The binder covered a patch of strands and adjoining loops on the Obg domain of the putative GTPase Obg from Paulinella chromatophora. This surface combined hydrophobic side chains, backbone groups open to hydrogen bonding, and charged loop residues.

Target sequence: MQFIDQARIMVYAGRGGDGIVAFRREKYVPAGGPSGGDGGRGGNVIFEADSNLQTLLDFKYKRIFYAEDGNRGGPNRCSGVSGSNLVIKVPCGTEVRHLGSGILLGDLTEPSQQLMIAFGGRGGLGNAHYLSNRNRVPEKFTLGREGEEWPLQLELKLL

Starting design, a minibinder of 69 residues: NEAAIRATEDEINAVFAQAQQAQQAIQDYYKANGGDDDDDDELDALYERYRQLFLQLIALGYKLKRLQQ

This is the structural model for those sequences.
């Protein structure tokens, strides 16, 4: 039985979706108020201990992991849908270390235990956030933020 | 310098314990709110706390490597 007890991987949490510029459209009204919604949050990267896994062998062949990005904001102040989290299953007894520094970031010892390792980026703001007495037709919006990225060392403890 | 190494290791242990508590606070937040993560400043503050503790751990890890060489 081949036993792999160390692996190096890269994880990317999802990017936040952008806010948008939108205005309400009403019949016979020349200009509607701003209605652009916010982008959704990017998905997180989560490790989960799985008692059915015995080795890090699967990480020899898949080393790069992406959580889903958040969606753009919508009209009528509708927020974009947040990106789905990525759950990465590891054997119980797996330590997660930052690759460069070697520091322990978390230790997955119990079945179904989770470690949130990388957070998705916050969504951007739509133009509805920028309505003011000075600007009743704002065209400003913000972009979604990048998710976190970590180079990681996975290490399975031997007993 | 053994005194500096031990002080850094103690700080790492303290920050790691705080990071475990911060993750628990996030899990407790999701449990209380049914997993809703819409625009919530409280959730964002919890995320930021946990992120800062990870950055502290990484910085301390590099510091420890320097001291051990």
């Amino acid at each position: 039985m081949q036993f792999i007890d160390q692996a190096r991987i890269m994880v990317y949490a999802g990017r936040g979706g952008d806010g948008i510029v939108a205005f309400r459209r009403e019949k016979y009204v020349p200009a509607g108020g701003p209605s652009g919604g916010d982008g959704g949050r990017g998905g997180n990267v989560i490790f989960e201990a799985d008692s059915n896994l015995q080795t890090l062998l699967d990480f020899k062949y898949k080393r790069i992991f992406y959580a889903e990005d958040g969606n753009r904001g919508g009209p009528n102040r509708c927020s974009g849908v947040s990106g789905s989290n990525l759950v990465i299953k590891v054997p119980c007894g797996t330590e997660v270390r930052h690759l460069g520094s070697g520091i322990l970031l978390g230790d997955l010892t119990e079945p179904s235990q989770q470690l949130m390792i990388a957070f998705g980026g916050r969504g951007g703001l739509g133009n509805a956030h920028y309505l003011s007495n000075r600007n009743r037709v704002p065209e400003k919006f913000t972009l979604g933020r990048e998710g976190e990225e970590w180079p990681l060392q996975l290490e399975l403890k031997l007993l | 310098n053994e005194a500096a190494i031990r002080a850094t290791e103690d700080e790492i242990n303290a920050v790691f314990a705080q990071a475990q508590q911060a993750q628990q606070a996030i899990q407790d937040y999701y449990k209380a709110n049914g997993g809703d993560d819409d625009d919530d400043d409280e959730l964002d503050a919890l995320y930021e706390r946990y992120r800062q503790l990870f950055l502290q751990l990484i910085a301390l890890g590099y510091k420890l490597k320097r001291l051990q060489q």

All structures and binding outcomes here were computed by a structure prediction model, and none came from an assay.

The binder's first helix laid I12, F16, Q23 and I26 along target residues I103 to G106, L115, M116 and F119. After an acidic loop, its second helix began with aspartates paired with target R41 and R122. It went on to place Y47 and Y50 against target F119, surround target W150 with F54, L55 and I58, and rest Y62 on target H98, G100 and S101.

Each candidate was built from the best design so far, the incumbent, and compared with it. Substitutions always refer to the binder.

## Candidate 1: Q23N, D39R, G61K

Binder Q23 had leaned on target L115 and hydrogen-bonded to the M116 backbone. In the binder's loop, D39 had grazed target D38 and R122, while second-helix G61 had skimmed target S101 and I103. The model judged this candidate far less likely to bind, and it was discarded. It could not be placed reliably on the target, so there were no contacts to show which substitution did the harm.

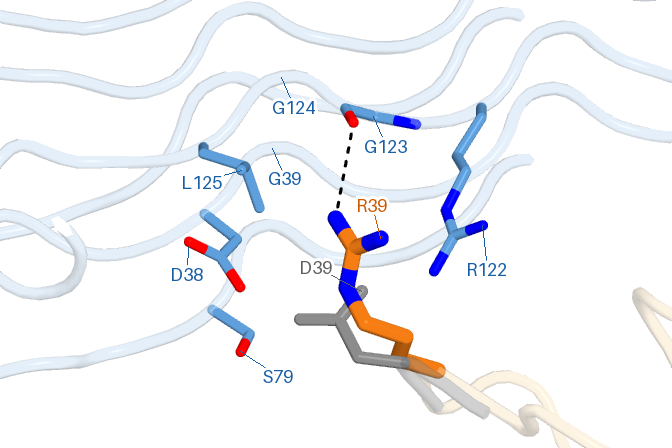
D39R near target D38, S79 and R122, with the old side chain gray, the new one orange and target residues blue. The close-ups each come from a single predicted structure, whose polar contacts are dashed; the discussion ignores those that don't recur across predictions.

## Candidate 2: I26V, Y30I, Y50H

Binder I26 and Y50 had both touched target M116 and F119, with Y50 also bonding to the M116 backbone. Binder Y30 had only brushed target N44 and M116. Predicted binding was about as likely as before, and the incumbent stayed. V26 and I30 found no lasting contact, and H50 kept only target F119. Binder Y47 and R51 picked up contacts with target M116 and F119, respectively, which may have compensated.

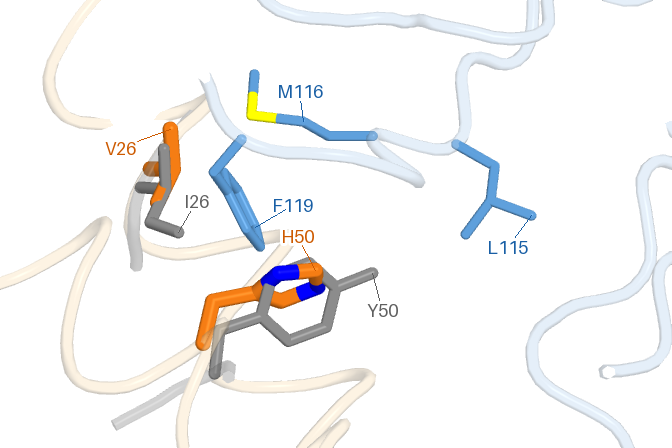
Y50H and I26V beside target L115, M116 and F119.

## Candidate 3: D39R

Loop residue D39, at the fringe of target D38 and R122, was now changed alone. By the model, the likelihood of binding hardly moved, and the substitution was not kept. R39 brought a positive charge near target R122, which lost its salt bridge to binder D41. Since this was tolerated, D39R alone did not account for the first candidate's result.

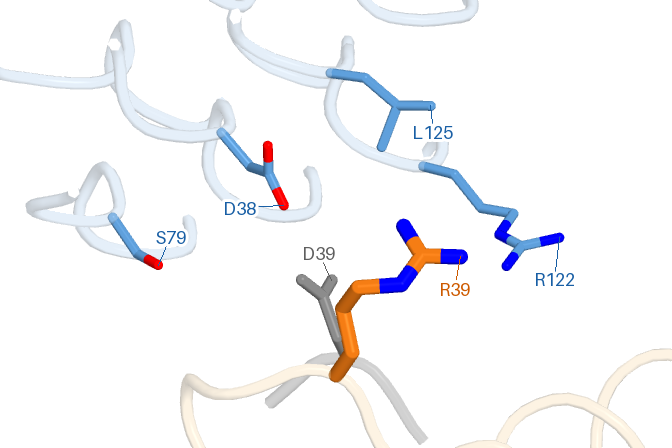
D39R with target D38, S79, R122 and L125.

## Candidate 4: A7R

A7, early in the binder's first helix, had made no lasting contact with the target. The arginine version was about equally likely to bind in the model and was set aside. R7 made no lasting contact either, suggesting that this position lay outside the interface.

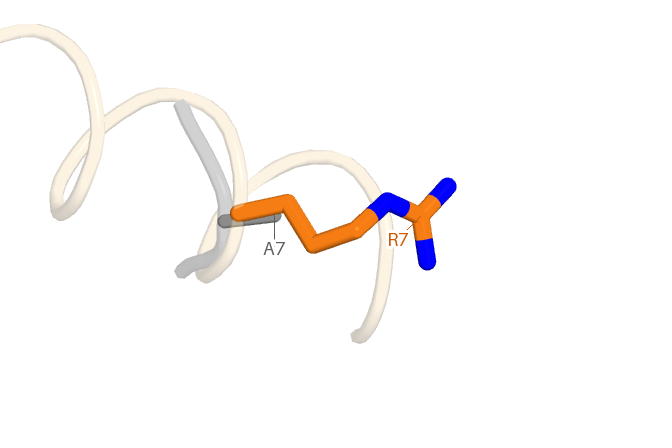
A7R, with no target residue near enough to be drawn.

## Candidate 5: Y62H

Binder Y62 had spread its ring across target H98, G100 and S101. Histidine made the design less likely to bind, by the model, so tyrosine stayed. H62 still met target G100 and S101 but no longer reached H98. The smaller, more polar ring may have suited this site less well.

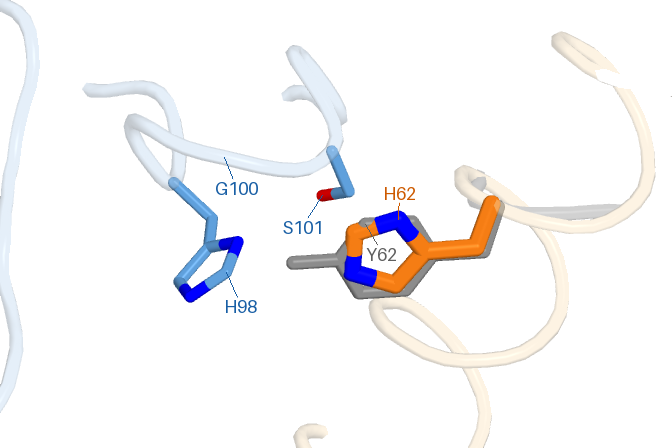
Y62H against target H98, G100 and S101.

## Candidate 6: I12M, Y30L, D44E

Binder I12 had rested on target I103, Y30 had brushed target N44 and M116, and binder D44 had formed salt bridges with target R41 and R122. This combination was predicted to be less likely to bind and was dropped. M12 scarcely reached target I103, L30 had no steady partner, and E44 bridged target R41 and R145 while only resting against R122. Binder F16 also lost its hold on target L104 to G106. The first helix may have been unseated, though no single substitution could be blamed.

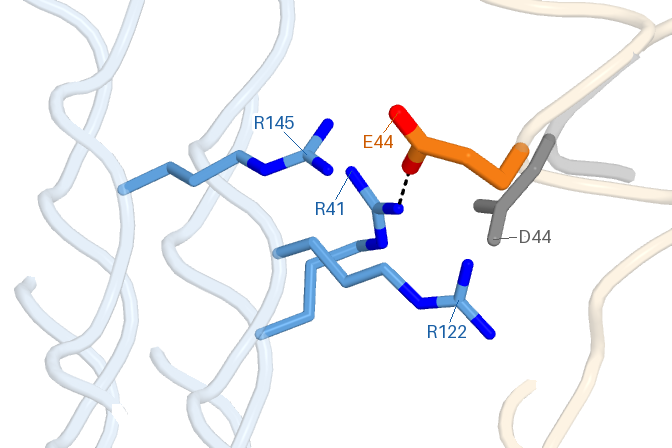
D44E among target R41, R122 and R145.

## Candidate 7: F16Y, Q23N, Y50H

Binder F16 had covered target L104, L105 and G106. Binder Q23 and Y50 had each bonded to the target's M116 backbone, Q23 also touching L115, and Y50 touching M116 and F119. The model rated this candidate more likely to bind, and it became the incumbent with all three substitutions.

Y16 and N23 preserved their predecessors' contacts, while H50 retained only target F119, so the contacts did not explain the gain. Asparagine may have made the same hydrogen bond with less flexibility to lose, but its contribution was not isolated.

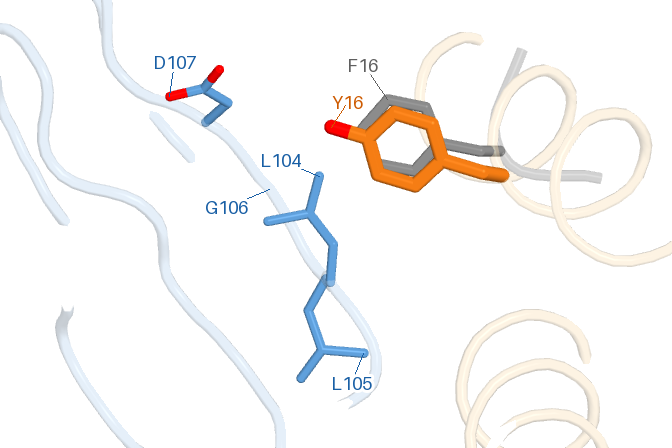
F16Y over target L104, L105, G106 and D107.

## Candidate 8: D37W, Y47L, I58H

Binder D37 had lightly touched target S82, Y47 had lain against target R41 and F119, and I58 against target H98 and W150. Binding became far less likely in the model, and none of the three was kept. W37 spread over target R41 to G43, S82 and G83, and L47 held only F119. H58 hydrogen-bonded to target H98 but left W150, as did binder L55. A polar side chain disrupting this hydrophobic cluster was a plausible cause, although the bulky W37 could also have contributed.

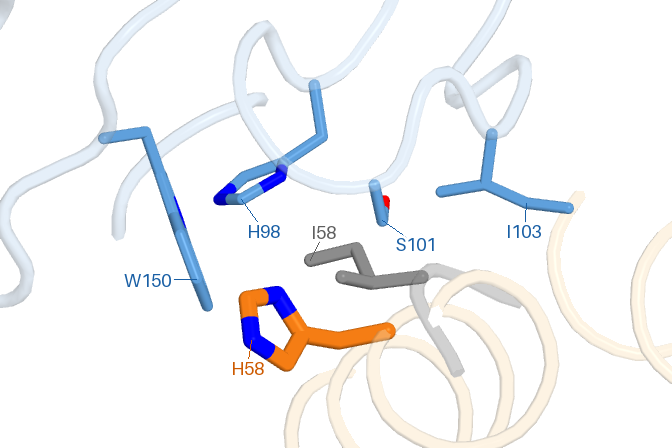
I58H near target H98, S101, I103 and W150.

## Candidate 9: D10N, Y16F, F54L

Binder D10 had lacked a steady partner, Y16 had covered target L104 to G106, and F54 had sat on target L105 and I117. The result was slightly less likely to bind, by the model, leaving the incumbent in place. N10 remained free, F16 lost target L105, and L54 kept both partners. Binder D44 also lost its salt bridges to target R41 and R122. Removing either the hydroxyl at 16 or the ring at 54 might have loosened the fit.

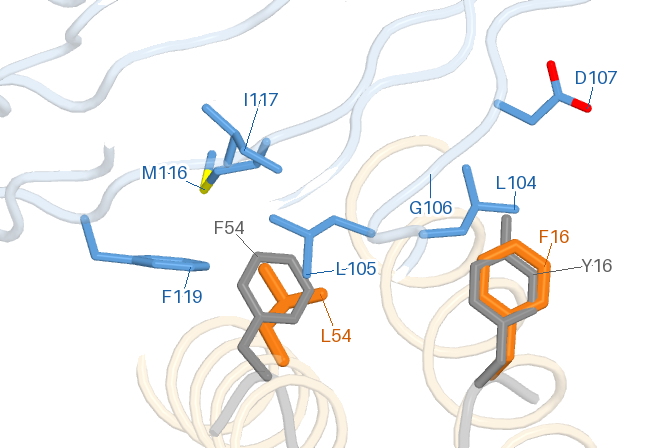
Y16F and F54L with target L104, L105, G106 and I117.

## Candidate 10: Y62L

Leucine replaced the binder tyrosine that lay on target H98, G100 and S101. The model saw essentially no change in the likelihood of binding, and Y62 was retained. L62 touched only target S101. Because leucine also gave up target H98, that lost contact alone could not explain the earlier histidine result, for which polarity seemed the better explanation.

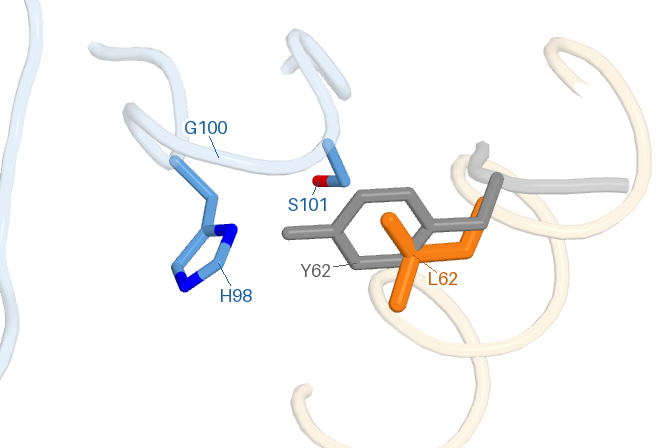
Y62L beside target H98, G100 and S101.

## Candidate 11: Q27L

Q27, on the binder's first helix, had hydrogen-bonded to the backbone of target Q114. With leucine, the design was slightly more likely to bind in the model and took over as incumbent. L27 lay against target Q114, and binder H50 gained a hydrogen bond to the target's M116 backbone. Trading a flexible polar contact for nonpolar packing may have seated the helices a little better.

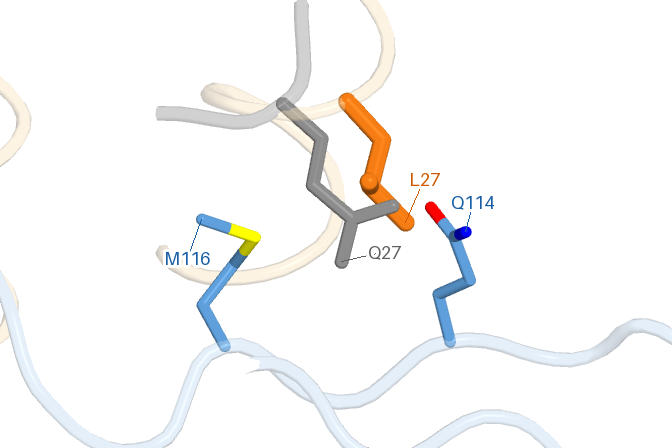
Q27L next to target Q114 and M116.

## Candidate 12: Y47L

Binder Y47 had contacted target R41 and F119 and hydrogen-bonded to target N44. This candidate came out about as likely to bind as the incumbent, by the model, and was not adopted. L47 kept only target F119, while binder D37 and D40 formed salt bridges with target R41, perhaps offsetting the loss. This tolerance pointed toward D37W, I58H or the combination as the trouble in candidate 8.

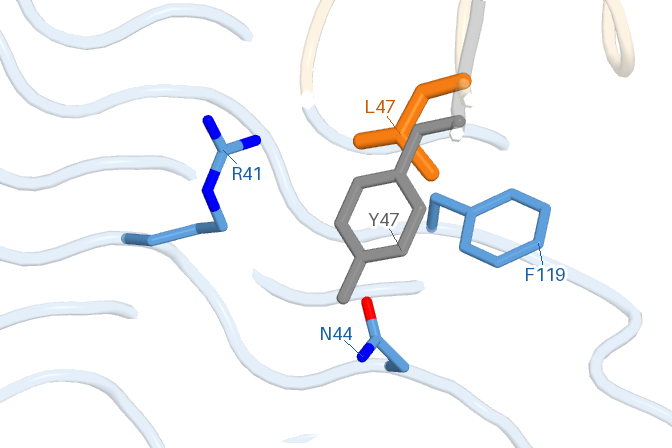
Y47L with target R41, N44 and F119.

## Candidate 13: Y30L

In the incumbent, Y30 had hydrogen-bonded to target N44 and rested on target M116. Leucine left the predicted chance of binding much the same, and tyrosine stayed. L30 only grazed target M116, but the binder's loop gained contacts with target R41 and N85. The tyrosine's interactions therefore appeared replaceable.

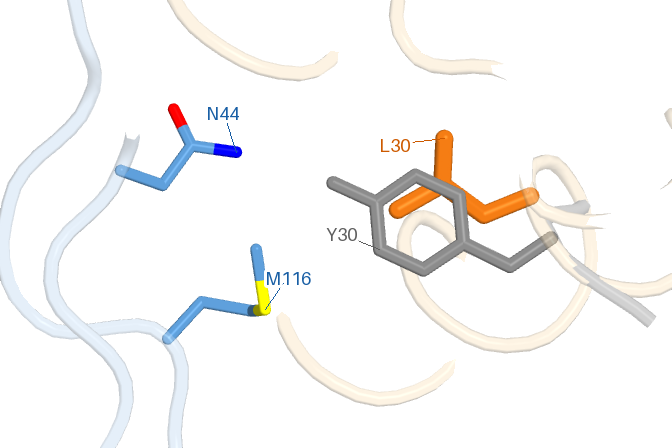
Y30L near target N44 and M116.

## Candidate 14: N23W

Binder N23 had bonded to the backbone of target Q114 and M116 while touching L115 between them. The model found the tryptophan variant less likely to bind, and it was rejected. W23 lay on target M116 and F119 without those hydrogen bonds, and binder Y16, I26 and L27 lost contact with target G106, M116 and Q114, respectively. The large ring probably crowded the first helix away from a strand that a small amide could approach closely.

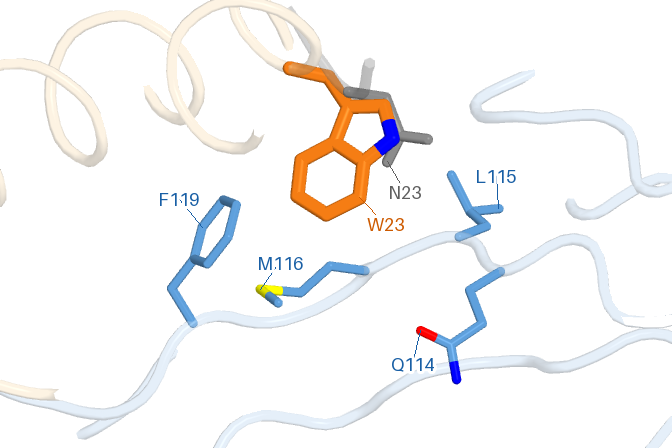
N23W against target Q114, L115, M116 and F119.

## Candidate 15: Y47K

Lysine replaced the binder tyrosine that touched target R41, N44 and F119. Binding was slightly more likely by the model, and K47 was carried forward. It maintained contact with target F119, presumably through its hydrocarbon stem, but put a positive charge near target R41. Such a pairing ordinarily repels, and the contacts offered no clear reason for the gain.

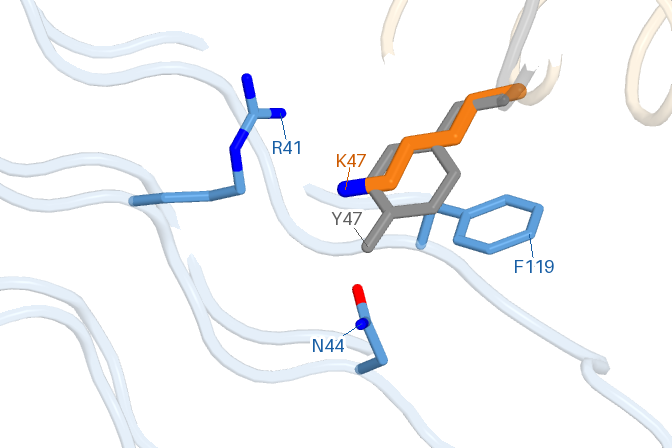
Y47K beside target R41, N44 and F119.

## Candidate 16: I26V

Binder I26 had rested on target F119. Shortening it made the design neither more nor less likely to bind in the model, so isoleucine remained. V26 reached both target M116 and F119, suggesting that a smaller branched hydrophobic side chain could do the same job.

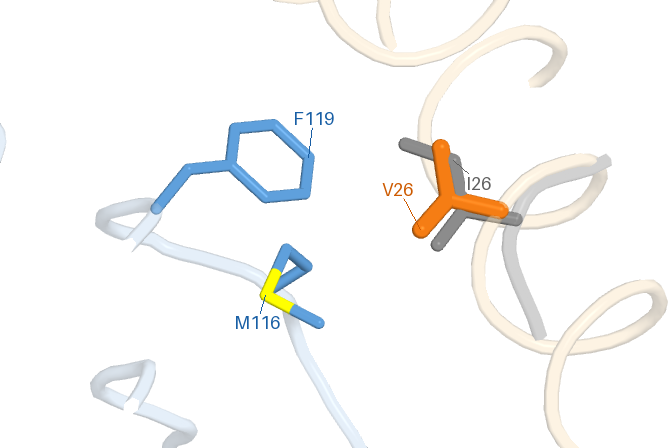
I26V with target M116 and F119.

## Candidate 17: I26V, Y30I, G61K

Binder I26 had touched target F119, Y30 had engaged target N44 and M116, and G61 had skimmed target S101 and I103. The model put this candidate about level with the incumbent in likelihood of binding, and it was not kept. V26 held target F119, I30 only brushed the tyrosine's partners, and K61 lay along target S101 and I103. Gains and losses may have cancelled. Every substitution from candidate 1 had now been tolerated in another setting, suggesting that its result depended on the combination or background.

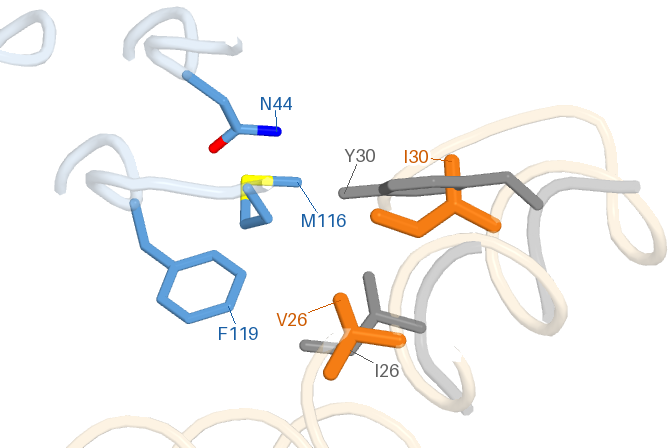
Y30I and I26V near target N44, M116 and F119.

## Candidate 18: I58V

Binder I58 had nestled against target H98 and W150. With valine, predicted binding was about equally likely, and the incumbent stood. V58 preserved both contacts, although binder L55 slipped off target W150. Unlike the histidine tried earlier, valine was nonpolar and branched, which probably let it fill the same site.

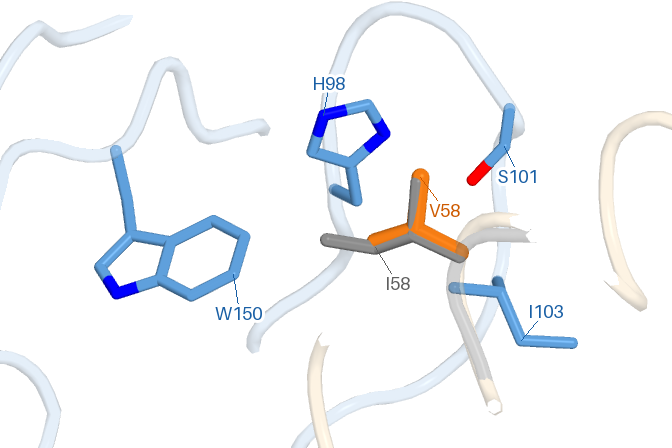
I58V among target H98, S101, I103 and W150.

## Candidate 19: Y16M

Binder Y16 had lain across target L104, L105 and G106. Methionine brought no appreciable change in the modelled likelihood of binding, and tyrosine was retained. M16 kept the two target leucines and gave up G106, so an aromatic ring did not appear essential here.

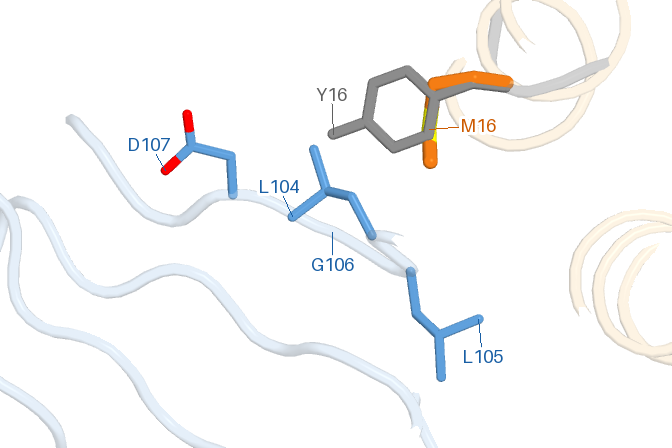
Y16M over target L104, L105, G106 and D107.

## The final design and its interface

The best design was candidate 15, which carried F16Y, Q23N, Q27L, Y47K and Y50H. By the model, it was far more likely to bind than the starting design, and its interface was predicted with confidence.

Final sequence: NEAAIRATEDEINAVYAQAQQANQAILDYYKANGGDDDDDDELDALKERHRQLFLQLIALGYKLKRLQQ

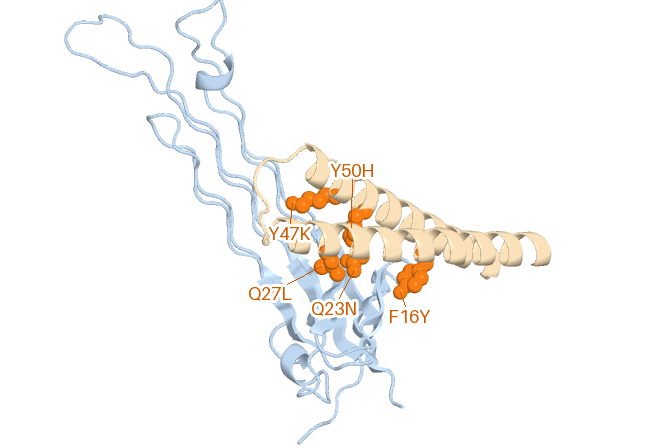
The whole final complex, with the target pale blue, the binder pale orange and the side chains that differ from the start as orange spheres.

On the binder's first helix, the predictions favored hydrophobic packing around a polar anchor. I12 met target I103, tyrosine or methionine at 16 covered target L104 and L105, and leucine at 27 lay on target Q114 and M116. Position 23 suited a compact amide able to bond to the target's backbone, while positions 26 and 30 accepted smaller nonpolar residues.

On the second helix, the favored designs kept a hydrophobic cluster of F54, L55, L57 and isoleucine or valine at 58 over target H98, I103, L105, I117 and W150. Binder H50 met target F119 and the M116 backbone. Position 47 reached target F119 with tyrosine, leucine or, slightly better, lysine, and position 62 took tyrosine or leucine. Binder aspartates in and just after the loop complemented target R41 and R122, and binder R51 paired with target E148, though individual salt bridges appeared dispensable.

The predictions argued against tryptophan at 23 and histidine at 62. They also disfavored combinations that put histidine at 58 alongside tryptophan at 37, or methionine at 12 alongside glutamate at 44. Substitutions tolerated in separate designs could not be assumed to be tolerated together.